Student: What is the target, and where does the binder sit?

Tutor: It is an F5/8 type C domain-containing protein from Bacillus sp. FJAT-27231, possibly just one domain of it. A nanobody is modelled against a face of strands rich in aromatic and small polar residues, bordered by loops.

Student: The target sequence is: MTNGTWVNPQISSASYSDSYRGDPISNGQFIGWNAKSQYGWITLNFTEPQTFDSVKISAYGQPASSETYTLYKDGGIKIGQSTQMVSEAGSAFVIPVTSGTYSSLTIYVSVGVGQSWAEIQQVLLGFNN

The starting nanobody is: QVQLQESGGGLVQAGGSLRLSCAKSGRTLRIFIMGWFRQAPGKEREFVAAIVFSDGSTNYADSVKGRFTILRDKGMNTAYLQMNSLEPEDTAVYYCAALLVSSSGKTYYLFWGQGTQVTVSS

Here is the predicted structure of the unmutated complex.
Amino acid sequence: MTNGTWVNPQISSASYSDSYRGDPISNGQFIGWNAKSQYGWITLNFTEPQTFDSVKISAYGQPASSETYTLYKDGGIKIGQSTQMVSEAGSAFVIPVTSGTYSSLTIYVSVGVGQSWAEIQQVLLGFNN
Amino acid sequence: QVQLQESGGGLVQAGGSLRLSCAKSGRTLRIFIMGWFRQAPGKEREFVAAIVFSDGSTNYADSVKGRFTILRDKGMNTAYLQMNSLEPEDTAVYYCAALLVSSSGKTYYLFWGQGTQVTVSS
Repeated sequence: MTNGTWVNPQISSASYSDSYRGDPISNGQFIGWNAKSQYGWITLNFTEPQTFDSVKISAYGQPASSETYTLYKDGGIKIGQSTQMVSEAGSAFVIPVTSGTYSSLTIYVSVGVGQSWAEIQQVLLGFNN
Repeated sequence: QVQLQESGGGLVQAGGSLRLSCAKSGRTLRIFIMGWFRQAPGKEREFVAAIVFSDGSTNYADSVKGRFTILRDKGMNTAYLQMNSLEPEDTAVYYCAALLVSSSGKTYYLFWGQGTQVTVSS
């Protein structure tokens, strides 16, 4: 596990390509999102700007699959990308990003062949030693 | 004041080609991501293809890889879906969706087109 300080940021709103579950935001916090597809995007708009150099994602693969996460800051500018093997029981992984203070994070998810859905359970922001 | 205008649908024989376009109107907001979805009768809407305008990255549903190509125009207002080697199973209403962003980069808006019918006869 990485040795970092992690924050579950306050989210003012979200937008996304599609969603199998209802609203991914509850009480101003991200509570999970299923894209209803192998491919999708979700934008999390922070209530206050957040400073971070790393994003920790918890996700499920059904079945286990290679998944690519591409991260964008305000304005749609790419700040990081990672490809991870994601298990059926769930996987958590840290994606290094260009350090900065940002008002939003967009996650573009691509899952491997044969899987129907991209599913993210948690998104944390922080610094990884 | 911002609208997405889809065009290019129609009736085509199997093996044929069509090119769909989705154009953003209005002088405000920039396209960040534009995608195509389709819905056949009695089925749930499914992802077809998407392009990230800032870096040109594309993704395709497995069922259309090698046959469909998503492109953006240089003016950054329009995406195209070139559909080749069409099959009857591609028959659906095709919807474009665009994630737009303000000039400051801080506010996002999701818009959907009205849909355009594609019918592929055998």

How are mutations judged?

Tutor: Structures and binding changes alike are computed predictions, with nothing measured in the lab. Each design builds on the running best, and numbering is sequential along each chain.

Student: Which is predicted to bind more tightly, Y108T or the starting nanobody?

Tutor: Neither; they look equivalent, so the start remains the running best. In the binder's CDR3, Y108 packs against target T43 and hydrogen-bonds to target S104 and the K73 and G75 backbones. Threonine only grazes target S15, T43 and N45, suggesting that tyrosine's bonds bring little net benefit.

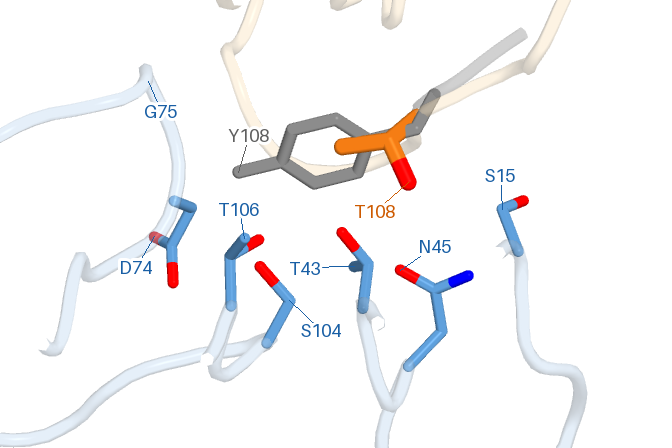
Y108T near target S15, T43, N45, G75 and S104, with the old side chain gray, the new one orange and target residues blue. Here and below, any dashes link polar atoms that lie close in one sampled model; some don't hold up in repeat predictions, and the text doesn't count them.

Student: Is A50N+V52F+D55K a weaker or stronger partner?

Tutor: Much weaker, by prediction. In CDR2, A50 rests against target Y108, V52 against target Y72 and Y108, and D55 hydrogen-bonds to that Y72. The variant cannot be placed confidently. Larger residues may crowd these tyrosines, but no single mutation can be blamed.

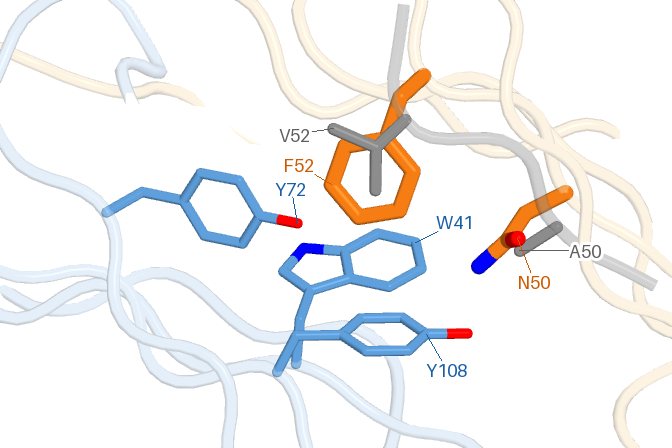
V52F and A50N beside target W41, Y72 and Y108.

Student: After S57P+Y108S+L110N, does the binder attach better than before?

Tutor: Yes, it is predicted to attach far better and becomes the running best. In CDR3, L110 only brushes target Y16 and W41, whereas N110 lies against target S15 and Y16 and hydrogen-bonds to W41 and the Y16 backbone. Binder S108 keeps the packing with target T43 and bonds through its backbone to target S15 and N45. In CDR2, P57 gives up serine's faint touch on target Y72, and D55 loses its bond there. Short polar residues may let CDR3 settle against the strands, though the credit cannot be divided here.

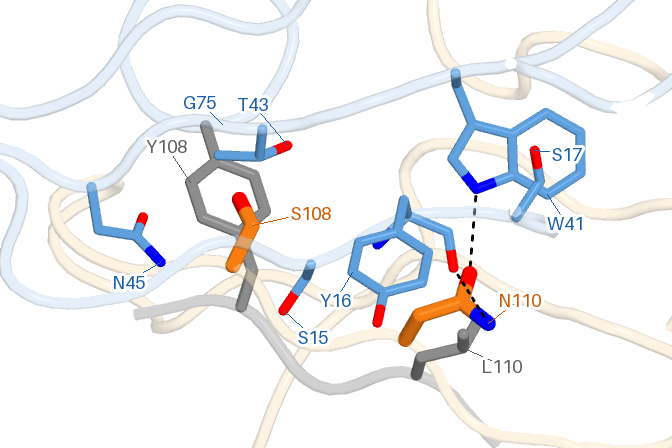
Y108S and L110N beside target S15, Y16, W41, T43 and N45.

Student: How would you describe the impact of N110Y on binding?

Tutor: Strongly negative, in the prediction. Tyrosine lies against target Y16, S17 and W41 and bonds to the S17 backbone, but asparagine's bonds to Y16 and W41 disappear. Binder S108 also loses contact with target S15 and T43, so the ring may displace the loop.

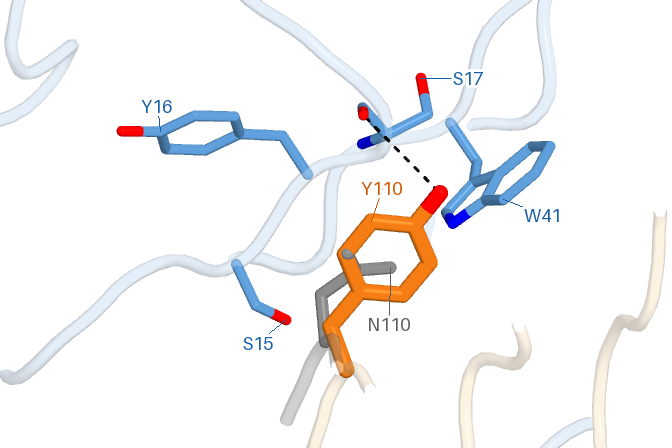
N110Y beside target S15, Y16, S17 and W41.

Student: Would the binder bind better or worse after I33L?

Tutor: Worse, as modelled. Both versions of this CDR1 residue meet target W41, but binder A50 loses its contact with that ring and CDR3 contacts rearrange. Isoleucine's branch near the backbone may fit better.

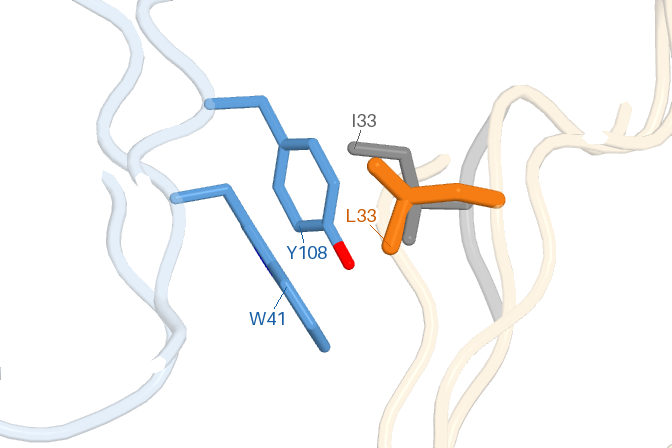
I33L beside target W41 and Y108.

Student: Compare S108Q with the running best: which binds more tightly?

Tutor: The running best, by a wide predicted margin. Glutamine hydrogen-bonds to target T43, S104 and T106, but serine's backbone bonds to target S15 and N45 are gone. The longer side chain may hold CDR3's backbone away from the strands.

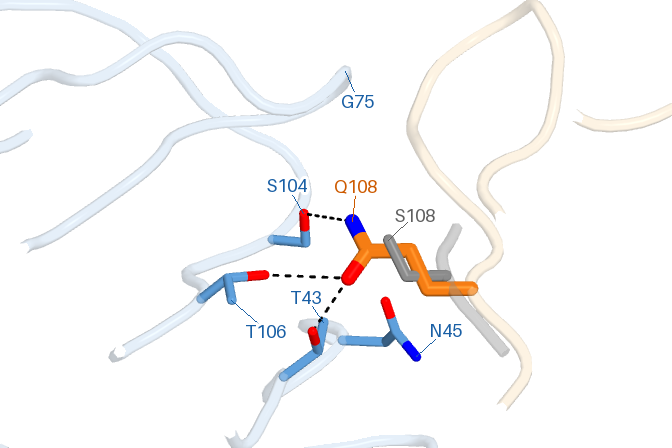
S108Q beside target T43, N45, S104 and T106.

Student: Is N110H a weaker or stronger partner?

Tutor: Much weaker, the prediction says. Histidine retains the bonds to target W41 and the Y16 backbone, but its packing shifts from target S15 to S17, and binder R30 and F32 lose contacts with target G75. Asparagine's compact shape seems to matter alongside its bonding.

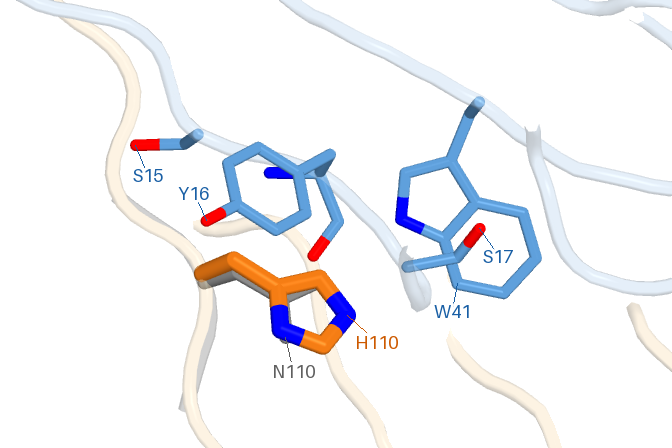
N110H beside target S15, Y16, S17 and W41.

Student: Does the binder attach better after L99I?

Tutor: No, it is expected to attach far less well. Either CDR3 residue contacts target W41, but with isoleucine, binder N110 loses its bond to W41, and binder S108 reaches target N45 by its side chain instead of its backbone. Moving the branch may disturb the loop.

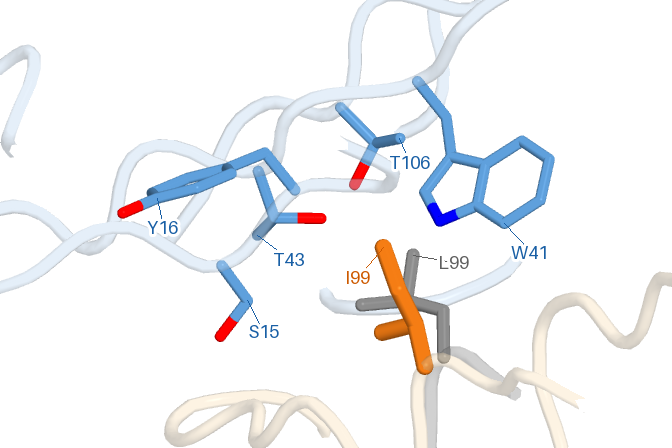
L99I beside target S15, Y16, W41, T43 and T106.

Student: What is the impact of Y109Q?

Tutor: Positive, by prediction, so it joins the running best. Both residues at this CDR3 position merely graze target S15, leaving the gain unexplained by direct contacts. Nearby, binder T107 meets target N45, and the backbone bond to target S15 passes from binder S108 to N110, while binder F32 leaves target G75.

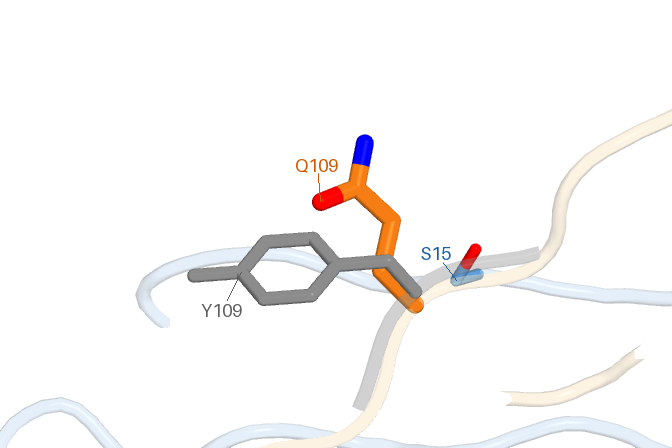
Y109Q beside target S15.

Student: Would binding be better or worse after R30S+G105L+S108T?

Tutor: Worse, as computed. In CDR1, S30 lacks arginine's light touch on target G75. In CDR3, L105 loses glycine's backbone bond to that same residue, while T108 keeps serine's contacts with target T43 and N45. Binder K106 and T107 lose contacts with target S104 and N45, respectively. Glycine may permit a turn that leucine resists, but its effect is not isolated.

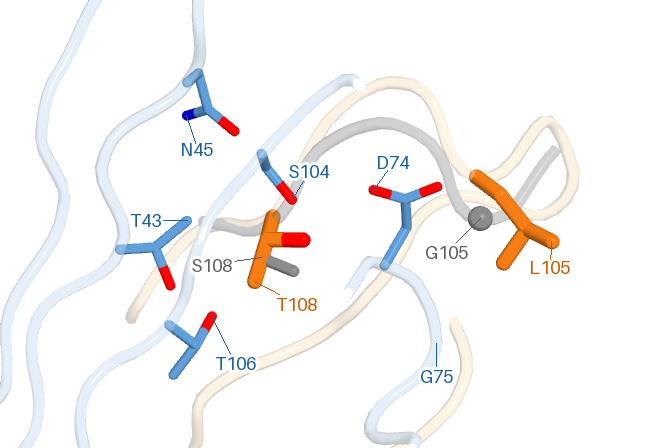
S108T and G105L beside target T43, N45, G75 and S104.

Student: Which binds more tightly, S108Y or the running best?

Tutor: The running best is predicted to, by far. The restored tyrosine bonds to the backbones of target K73, G75 and G76, but the backbone bond to target N45 gives way to one with S15, and binder V101, K106 and T107 lose contacts. A small residue seems to suit the loop as it now stands. Since Y108T is neutral in the starting nanobody, that preference may depend on its neighbours or be specific to serine.

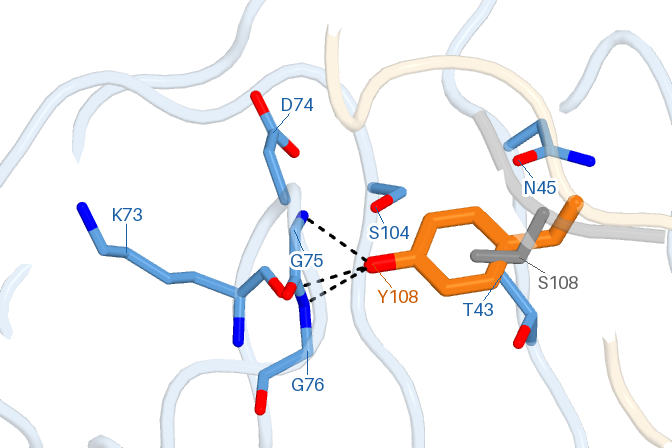
S108Y beside target T43, N45, K73, G75 and G76.

Student: Does F32Y make a weaker or stronger partner?

Tutor: A much weaker one, as modelled. This CDR1 ring still lies against target Y72, G76 and T106, and adds G75. However, binder T107 leaves target N45, and binder R45 approaches the similarly charged target K36. The added hydroxyl finds no hydrogen-bond partner on the target and may be costly to bury.

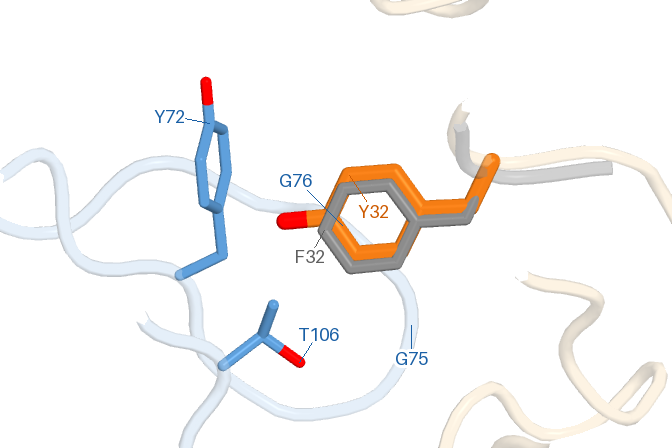
F32Y beside target Y72, G75, G76 and T106.

Student: After I33F+V101P+N110A, does the binder attach better?

Tutor: No, far less well by prediction, with no reliable placement. In the running best, binder I33 contacts target W41, binder V101 meets target G75, and binder N110 bonds to target S15, Y16 and W41. Added bulk, proline's rigidity or the missing amide could each contribute.

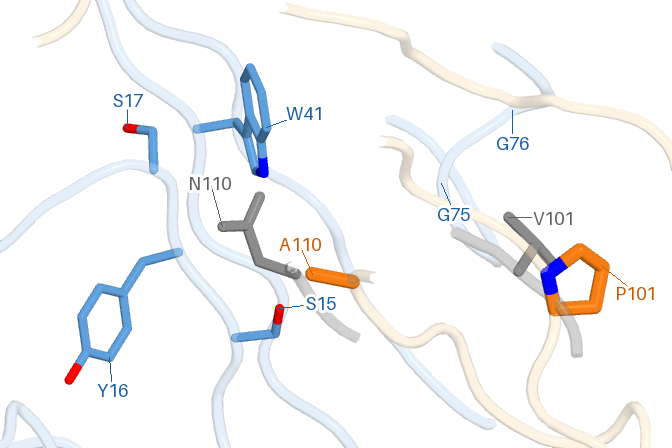
N110A and V101P beside target S15, Y16, W41 and G75.

Student: How would you describe the impact of I33W+A50I+A97Y?

Tutor: Strongly negative, as computed. Binder I33 and A50 rest against target W41, and A97 in CDR3 skims it. Enlarging them all may leave no room for that ring, though the variant's placement is too uncertain to tell.

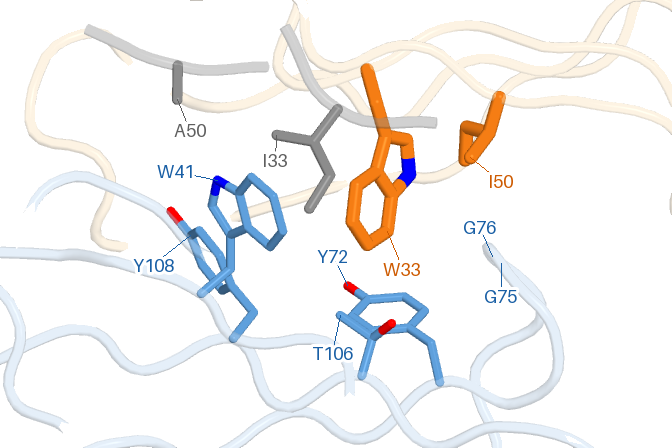
I33W and A50I beside target W41, Y72, T106 and Y108.

Student: Would the binder bind better or worse after M34V?

Tutor: Better, in the prediction, and the mutation is kept. In CDR1, M34 has no consistent target contact, and valine only just reaches target W41. Binder S54 gains a bond to the target G76 backbone, while binder F37 loses contact with target S17. The benefit may be indirect, through the nanobody's own packing.

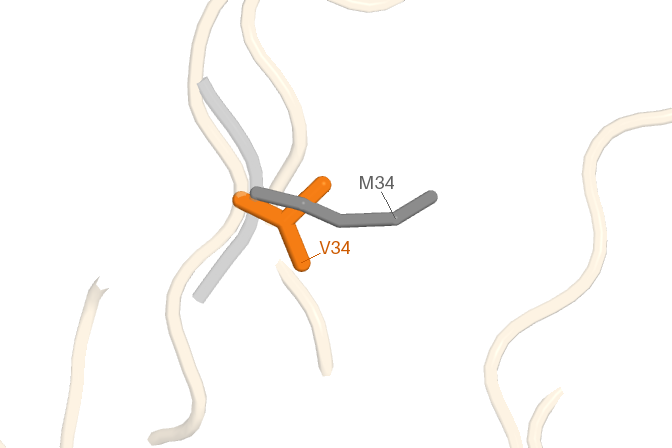
M34V, with no target residue close enough to be drawn.

Student: Which design is best overall?

Tutor: M34V+S57P+Y108S+Y109Q+L110N, which has a confidently modelled interface and is predicted to bind far better than the start. Its sequence is: QVQLQESGGGLVQAGGSLRLSCAKSGRTLRIFIVGWFRQAPGKEREFVAAIVFSDGPTNYADSVKGRFTILRDKGMNTAYLQMNSLEPEDTAVYYCAALLVSSSGKTSQNFWGQGTQVTVSS

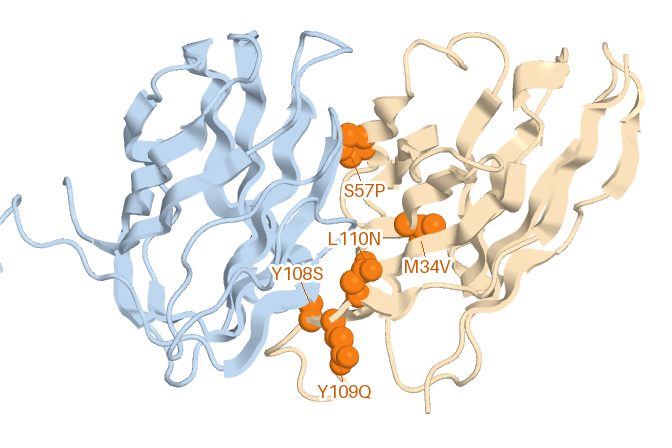
The final complex, with the target pale blue, the binder pale orange and side chains that differ from the start as orange spheres.

Student: What does this target want from a binder?

Tutor: The predictions favor closely fitted hydrophobic residues around target W41, namely binder I33, F37 and L99. Binder F32 and V52 cover target Y72, binder F47 meets target Y39, and binder N59 bonds to target Y108. The nanobody's framework residues E44 and R45 form salt bridges with target K36 and D18.

In CDR3, they favor compact polar residues: asparagine at 110 for target S15, Y16 and W41, and serine at 108 for target T43 and N45. Binder G105 supplies a backbone bond to target G75, while binder Q109 and V34 appear to help indirectly.

They disfavor rings at binder 110, glutamine or tyrosine at 108 in the remodelled loop, tyrosine at 32, swapping leucine and isoleucine at 33 or 99, and enlarging several residues together against the target's aromatic patch. Extra side-chain hydrogen bonds do not ensure better predicted binding when CDR3's backbone contacts are disturbed.